Client: The target is an acetyltransferase, a ribosomal protein N-acetylase.

Target sequence: MKIHIVTDRLLMRDMMDEDAQGMFAMDSDAEVHKFLGNKPIATLQEAQKIIASIKQQYIDNGIGRWAVVEKESGDFIGWSGFRLITDVVNERTQYYDLGYRFLKKYWGKGYASETAFASLNHGFKELDFKEIVGIADVAHTASNTILKKVGLIKRNEFIYDGTLHNFYSLSKEEWRENLNK

Starting minibinder sequence: MLTEADIVWLLNRLVRLLEENGFSSEAFKKLLKYFDVDVDDGKFTLTLDFDFDDDDKDDPLKRVIRGFREIIEAV

Consultant: Every structure and binding outcome here is a computational prediction, not a measurement.

Client: Are the binder replacements V8->S and K33->R likely to hurt the interaction?

Consultant: Yes, the pair is predicted to hurt it. V8, in the binder's first helix, rests against target I3, H4 and I5, which serine only grazes. Binder position 33 skims target K71 and E72 with either side chain. Lost hydrophobic packing is the likelier cause, though the replacements aren't separated. The starting design remains the parent sequence.

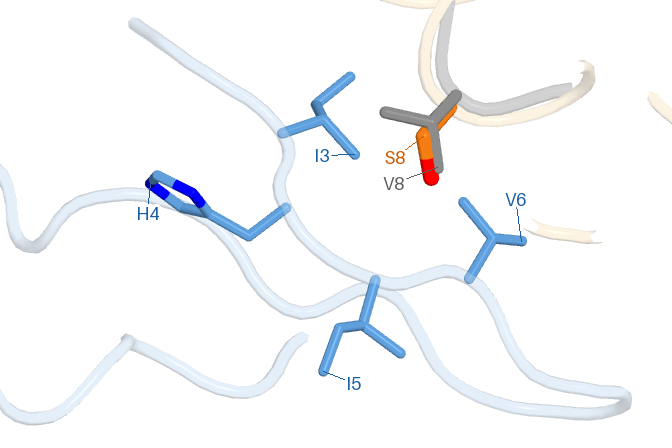
V8->S beside target I3, H4, I5 and V6, with the old side chain gray, the new one orange and target residues blue. Here and below, any dashes link polar atoms that lie close in one sampled model; the description keeps to bonds found in a majority of the models.

Client: With L11->R and V37->A, would you call the mutant a stronger or weaker binder?

Consultant: Much weaker, by prediction, so neither is kept. Binder L11 lies against target V6, while binder V37 brushes V6, T7, D8 and K71. The mutant has no reliable placement, but arginine plausibly disrupts things by bringing charge into a hydrophobic patch.

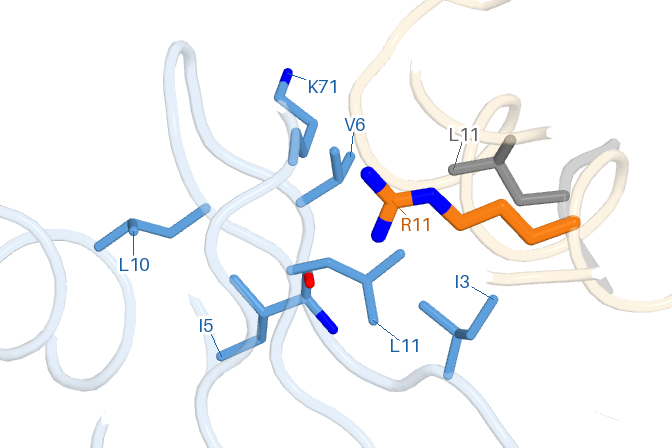
L11->R laid onto the earlier design's pose, with target I3, I5, V6, L10, L11 and K71.

Client: Should F44->W go into the affinity-maturation round?

Consultant: Yes, it boosts predicted binding and joins the parent sequence. F44, on the binder's second strand, hardly reaches target V6, whereas tryptophan settles against V6 and T7, suggesting that the larger ring fills spare room. Binder V8 loses its packing with target I3, but binder E4 gains a hydrogen bond to V6's backbone, and binder L32 and V39 now meet target L11 and D8, respectively.

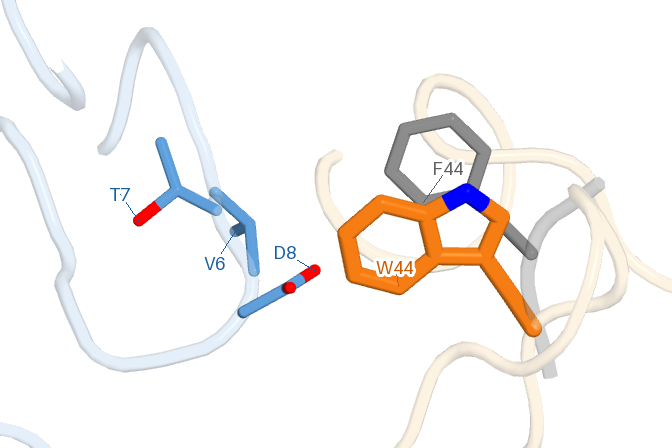
F44->W with target V6, T7 and D8.

Client: Do E19->W and F28->Y reduce the binder's affinity?

Consultant: Yes, predicted affinity falls sharply, and both are dropped. Binder F28 nestles among target M1, I3 and L11, while binder E19 only grazes M1. No dependable complex emerges for the mutant. Tyrosine may bury a hydroxyl among nonpolar groups, but the bulky tryptophan could also contribute.

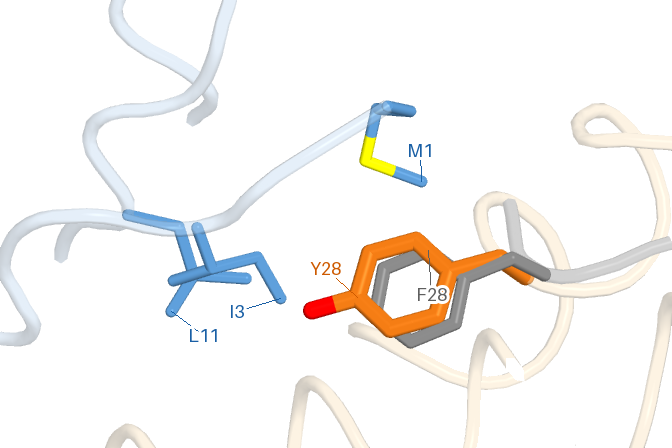
F28->Y with target M1, I3 and L11.

Client: Imagine a mutant differing from the parent sequence only by L11->A and E19->G. How would its affinity compare?

Consultant: Predicted affinity is comparable. Alanine keeps binder L11's contact, now with target I3, while glycine gives up a faint touch on target M1. Binder K33 gains a backbone hydrogen bond with target K71 and contact with E72, perhaps offsetting losses at binder E4, V8 and K29. Neither replacement is carried forward.

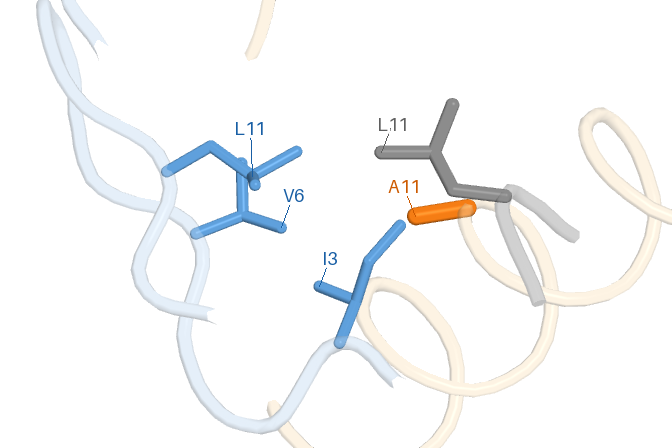
Binder L11->A with target I3, V6 and L11.

Client: Is V37->A alone likely to hurt the interaction?

Consultant: No, the modelled interaction stays about the same, and the parent sequence stands. Alanine loses valine's packing against target K71 but keeps the hydrogen bond to it, which uses the binder's backbone. This points to L11->R as the trouble in the earlier pair, although the parent sequence has since changed.

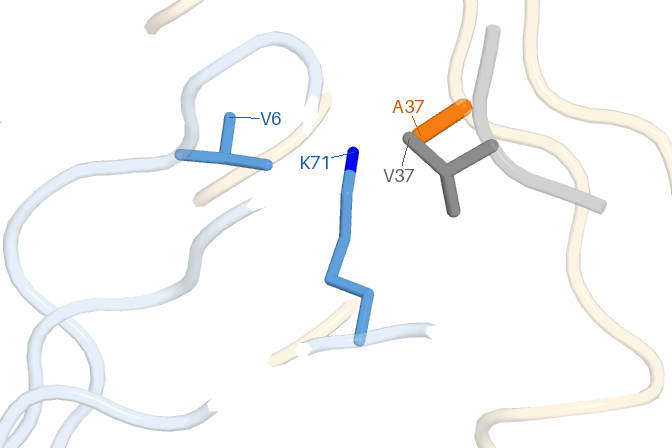
V37->A with target V6 and K71.

Client: Would K29->E make a stronger or weaker binder?

Consultant: Neither; predicted binding is comparable, so K29 stays. This lysine, in the binder's second helix, touches target G74 and forms a salt bridge with D75. Glutamate instead pairs with target R13 and leans on V69, so either charge can apparently find a partner.

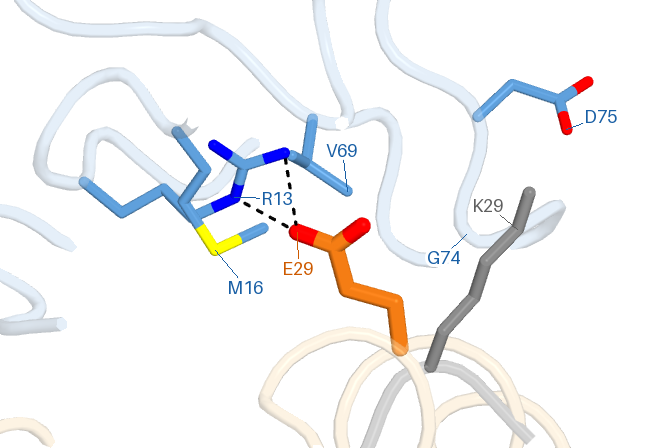
K29->E with target R13, M16, V69, G74 and D75.

Client: Does E19->F belong in the affinity-maturation round?

Consultant: It's optional; computed binding seems unaffected. Phenylalanine lies against target M1, which glutamate scarcely reaches, but extra contact at this chain end brings no evident benefit. The parent sequence keeps E19.

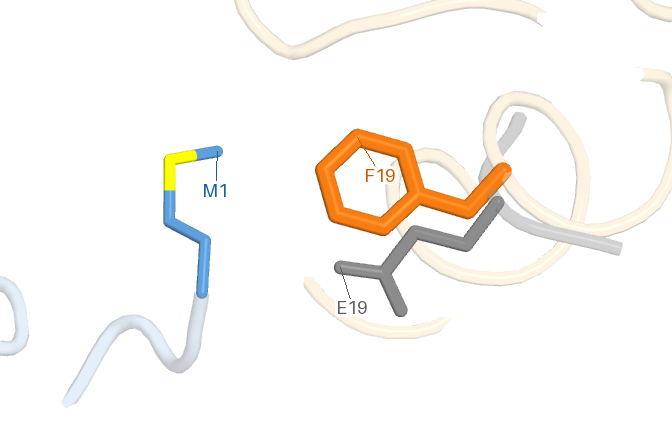
E19->F with target M1.

Client: Do E4->D and V15->P reduce affinity for the target?

Consultant: Yes, predicted affinity drops greatly, so both are left out. Binder E4's hydrogen bond to the target V6 backbone disappears; the shorter aspartate pairs with target K125, near the like charge of E126. Proline retains valine's contact with target M1, but lacks a backbone amide hydrogen and may distort the binder's first helix. Either replacement could be responsible.

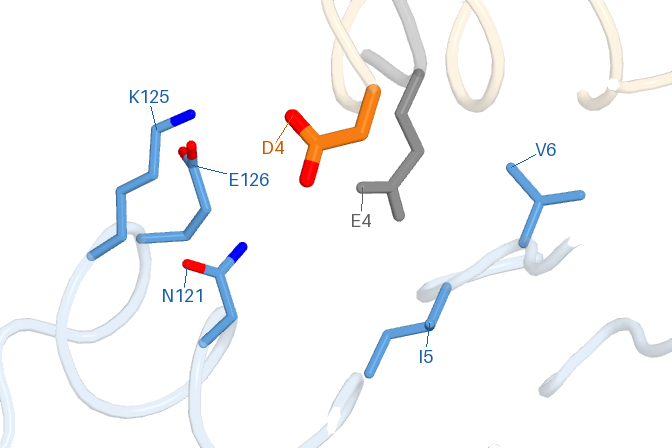
E4->D with target I5, V6, N121, K125 and E126.

Client: Suppose only V37->I and D38->K distinguish a mutant from the parent sequence. How would its affinity compare?

Consultant: Predicted affinity is higher, and both enter the parent sequence. The contacts don't explain why: isoleucine keeps valine's packing and backbone hydrogen bond with target K71, and binder position 38 has no consistent contact before or after. Binder D38 does lie near target D8 in the starting design, so reduced repulsion is conceivable, but neither replacement can be credited alone.

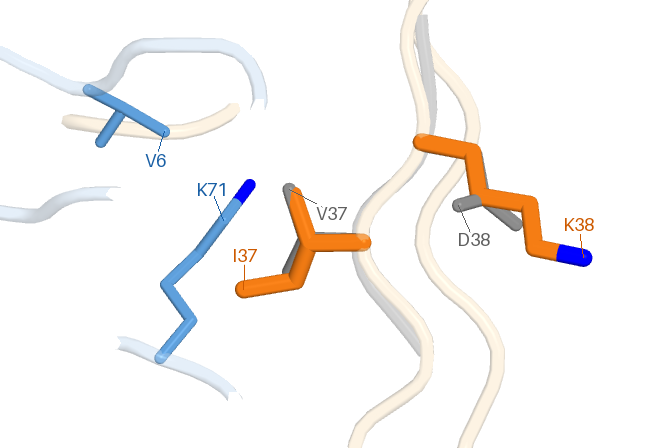
V37->I and D38->K with target V6 and K71.

Client: Is L11->A on its own likely to hurt the interaction?

Consultant: Yes, it is predicted to hurt badly, so leucine stays. Alanine now hardly reaches target I3, which leucine presses against. The hydrogen bonds from binder E4 and I37 also vanish, as does binder V39's contact with target D8. Since alanine is tolerated alongside E19->G in the earlier parent sequence, its cost apparently depends on the surrounding sequence.

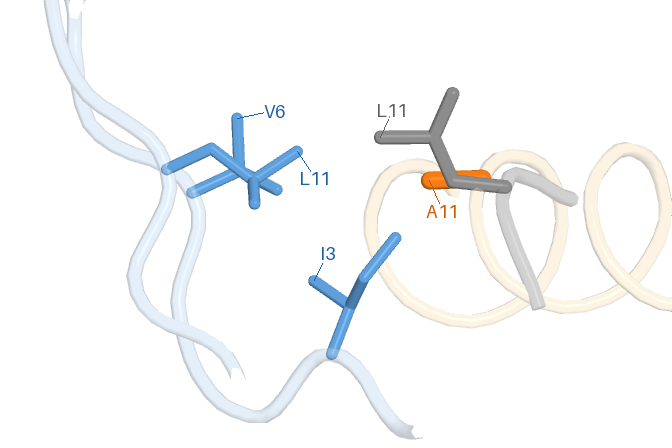
Binder L11->A with target I3, V6 and L11.

Client: If L48->F were made, would the binder be stronger or weaker?

Consultant: Stronger, by prediction, and this mutant becomes the parent sequence. Neither side chain at this second-strand position makes lasting contact with the target. Binder E19 gains a hydrogen bond to the backbone of target M1, so the ring may act indirectly, by adjusting the binder's own packing.

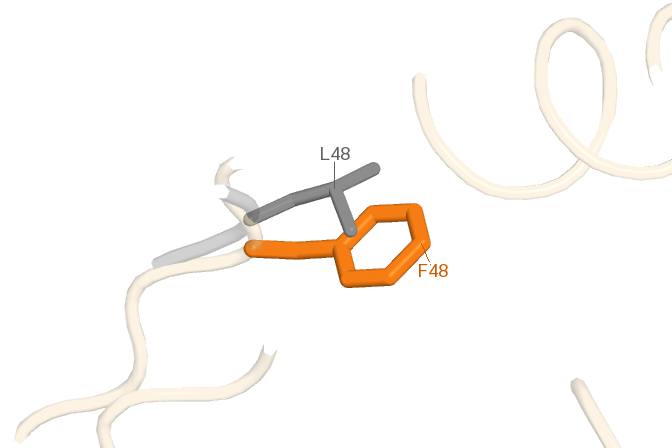
L48->F, with no target residue close enough to draw.

Client: Should L11->E and L32->K go into affinity maturation?

Consultant: No, they severely undermine predicted binding. Binder L11 covers target I3, and binder L32 sits against target L11 and K71. With both charged, the mutant cannot be placed reliably. Burying charge is probably costly, and lysine might also repel target K71, but the individual effects are unresolved.

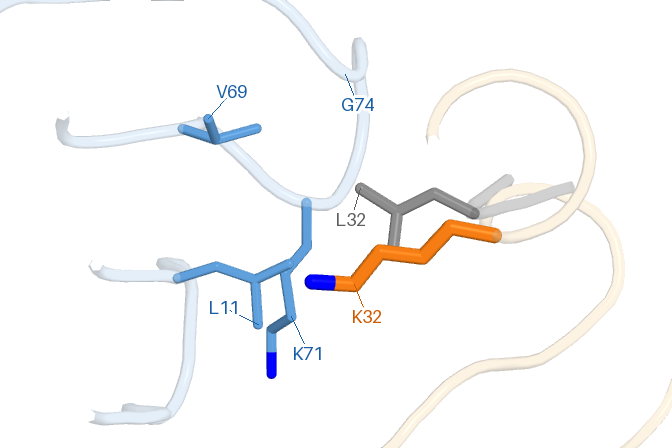
L32->K laid onto the earlier design's pose, with target L11, V69, K71 and G74.

Client: Does E4->Y reduce the binder's affinity?

Consultant: No, predicted affinity seems steady. Tyrosine preserves the hydrogen bond to target V6's backbone and adds packing there, but binder V8 loses its hold on target H4, I5 and V6. Gain and loss may cancel, and E4 is retained.

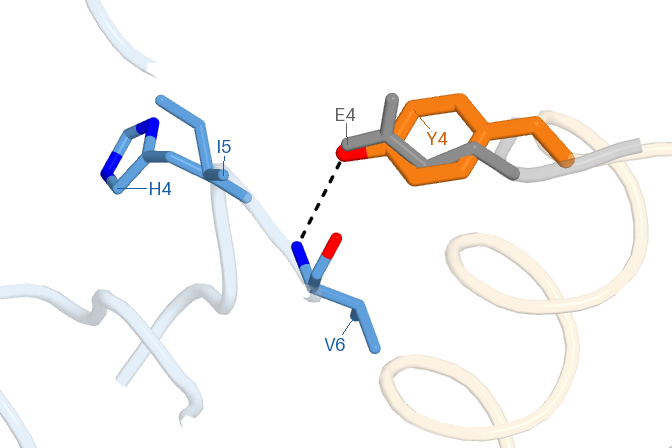
E4->Y with target H4, I5 and V6.

Client: Imagine the parent sequence with only K43->E. How would its affinity compare?

Consultant: It is expected to be roughly unchanged. Neither residue at this position on the binder's second strand consistently touches the target, which probably explains the indifference to charge. K43 stays.

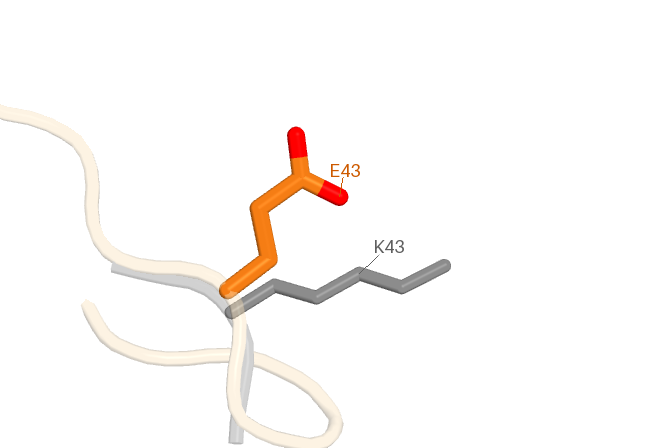
K43->E, with no target residue close enough to draw.

Client: Which design comes out best overall?

Consultant: The one carrying V37->I, D38->K, F44->W and L48->F. It is predicted to bind far better than the starting design, with a confidently modelled interface.

Its sequence: MLTEADIVWLLNRLVRLLEENGFSSEAFKKLLKYFDIKVDDGKWTLTFDFDFDDDDKDDPLKRVIRGFREIIEAV

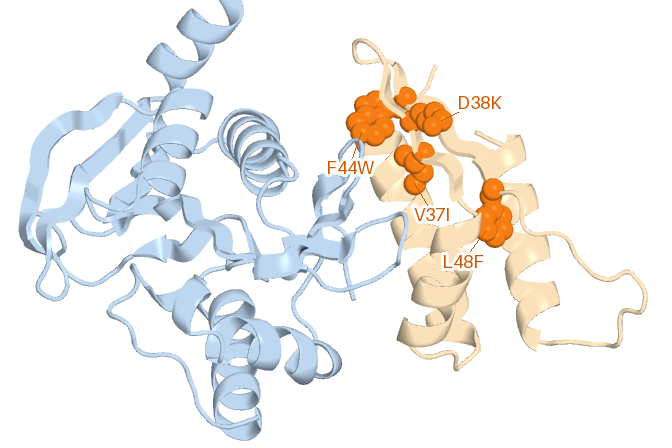
The whole final complex, with the target pale blue, the binder pale orange and side chains that differ from the start as orange spheres.

Client: What does this target want from a binder?

Consultant: The predictions favor hydrophobic cover over the target's N-terminal stretch. Binder I7, V8, L11 and V15 line target M1 through V6, binder F28 and L32 meet target L11, and a large aromatic at binder position 44 reaches target V6 and T7. Polar binder residues E4, N12, R16 and E19 hydrogen-bond to the target backbone, while binder I37's backbone holds target K71.

Within the binder, the predictions also favor I37 together with K38, and F48 away from the interface, while accepting either charge at positions 29 and 43. They disfavor shrinking binder L11 once I37 and K38 are present. Judging from paired replacements only, they also argue against charge at binder positions 11 and 32, serine at 8, W19 with Y28, and D4 with a helical proline at 15.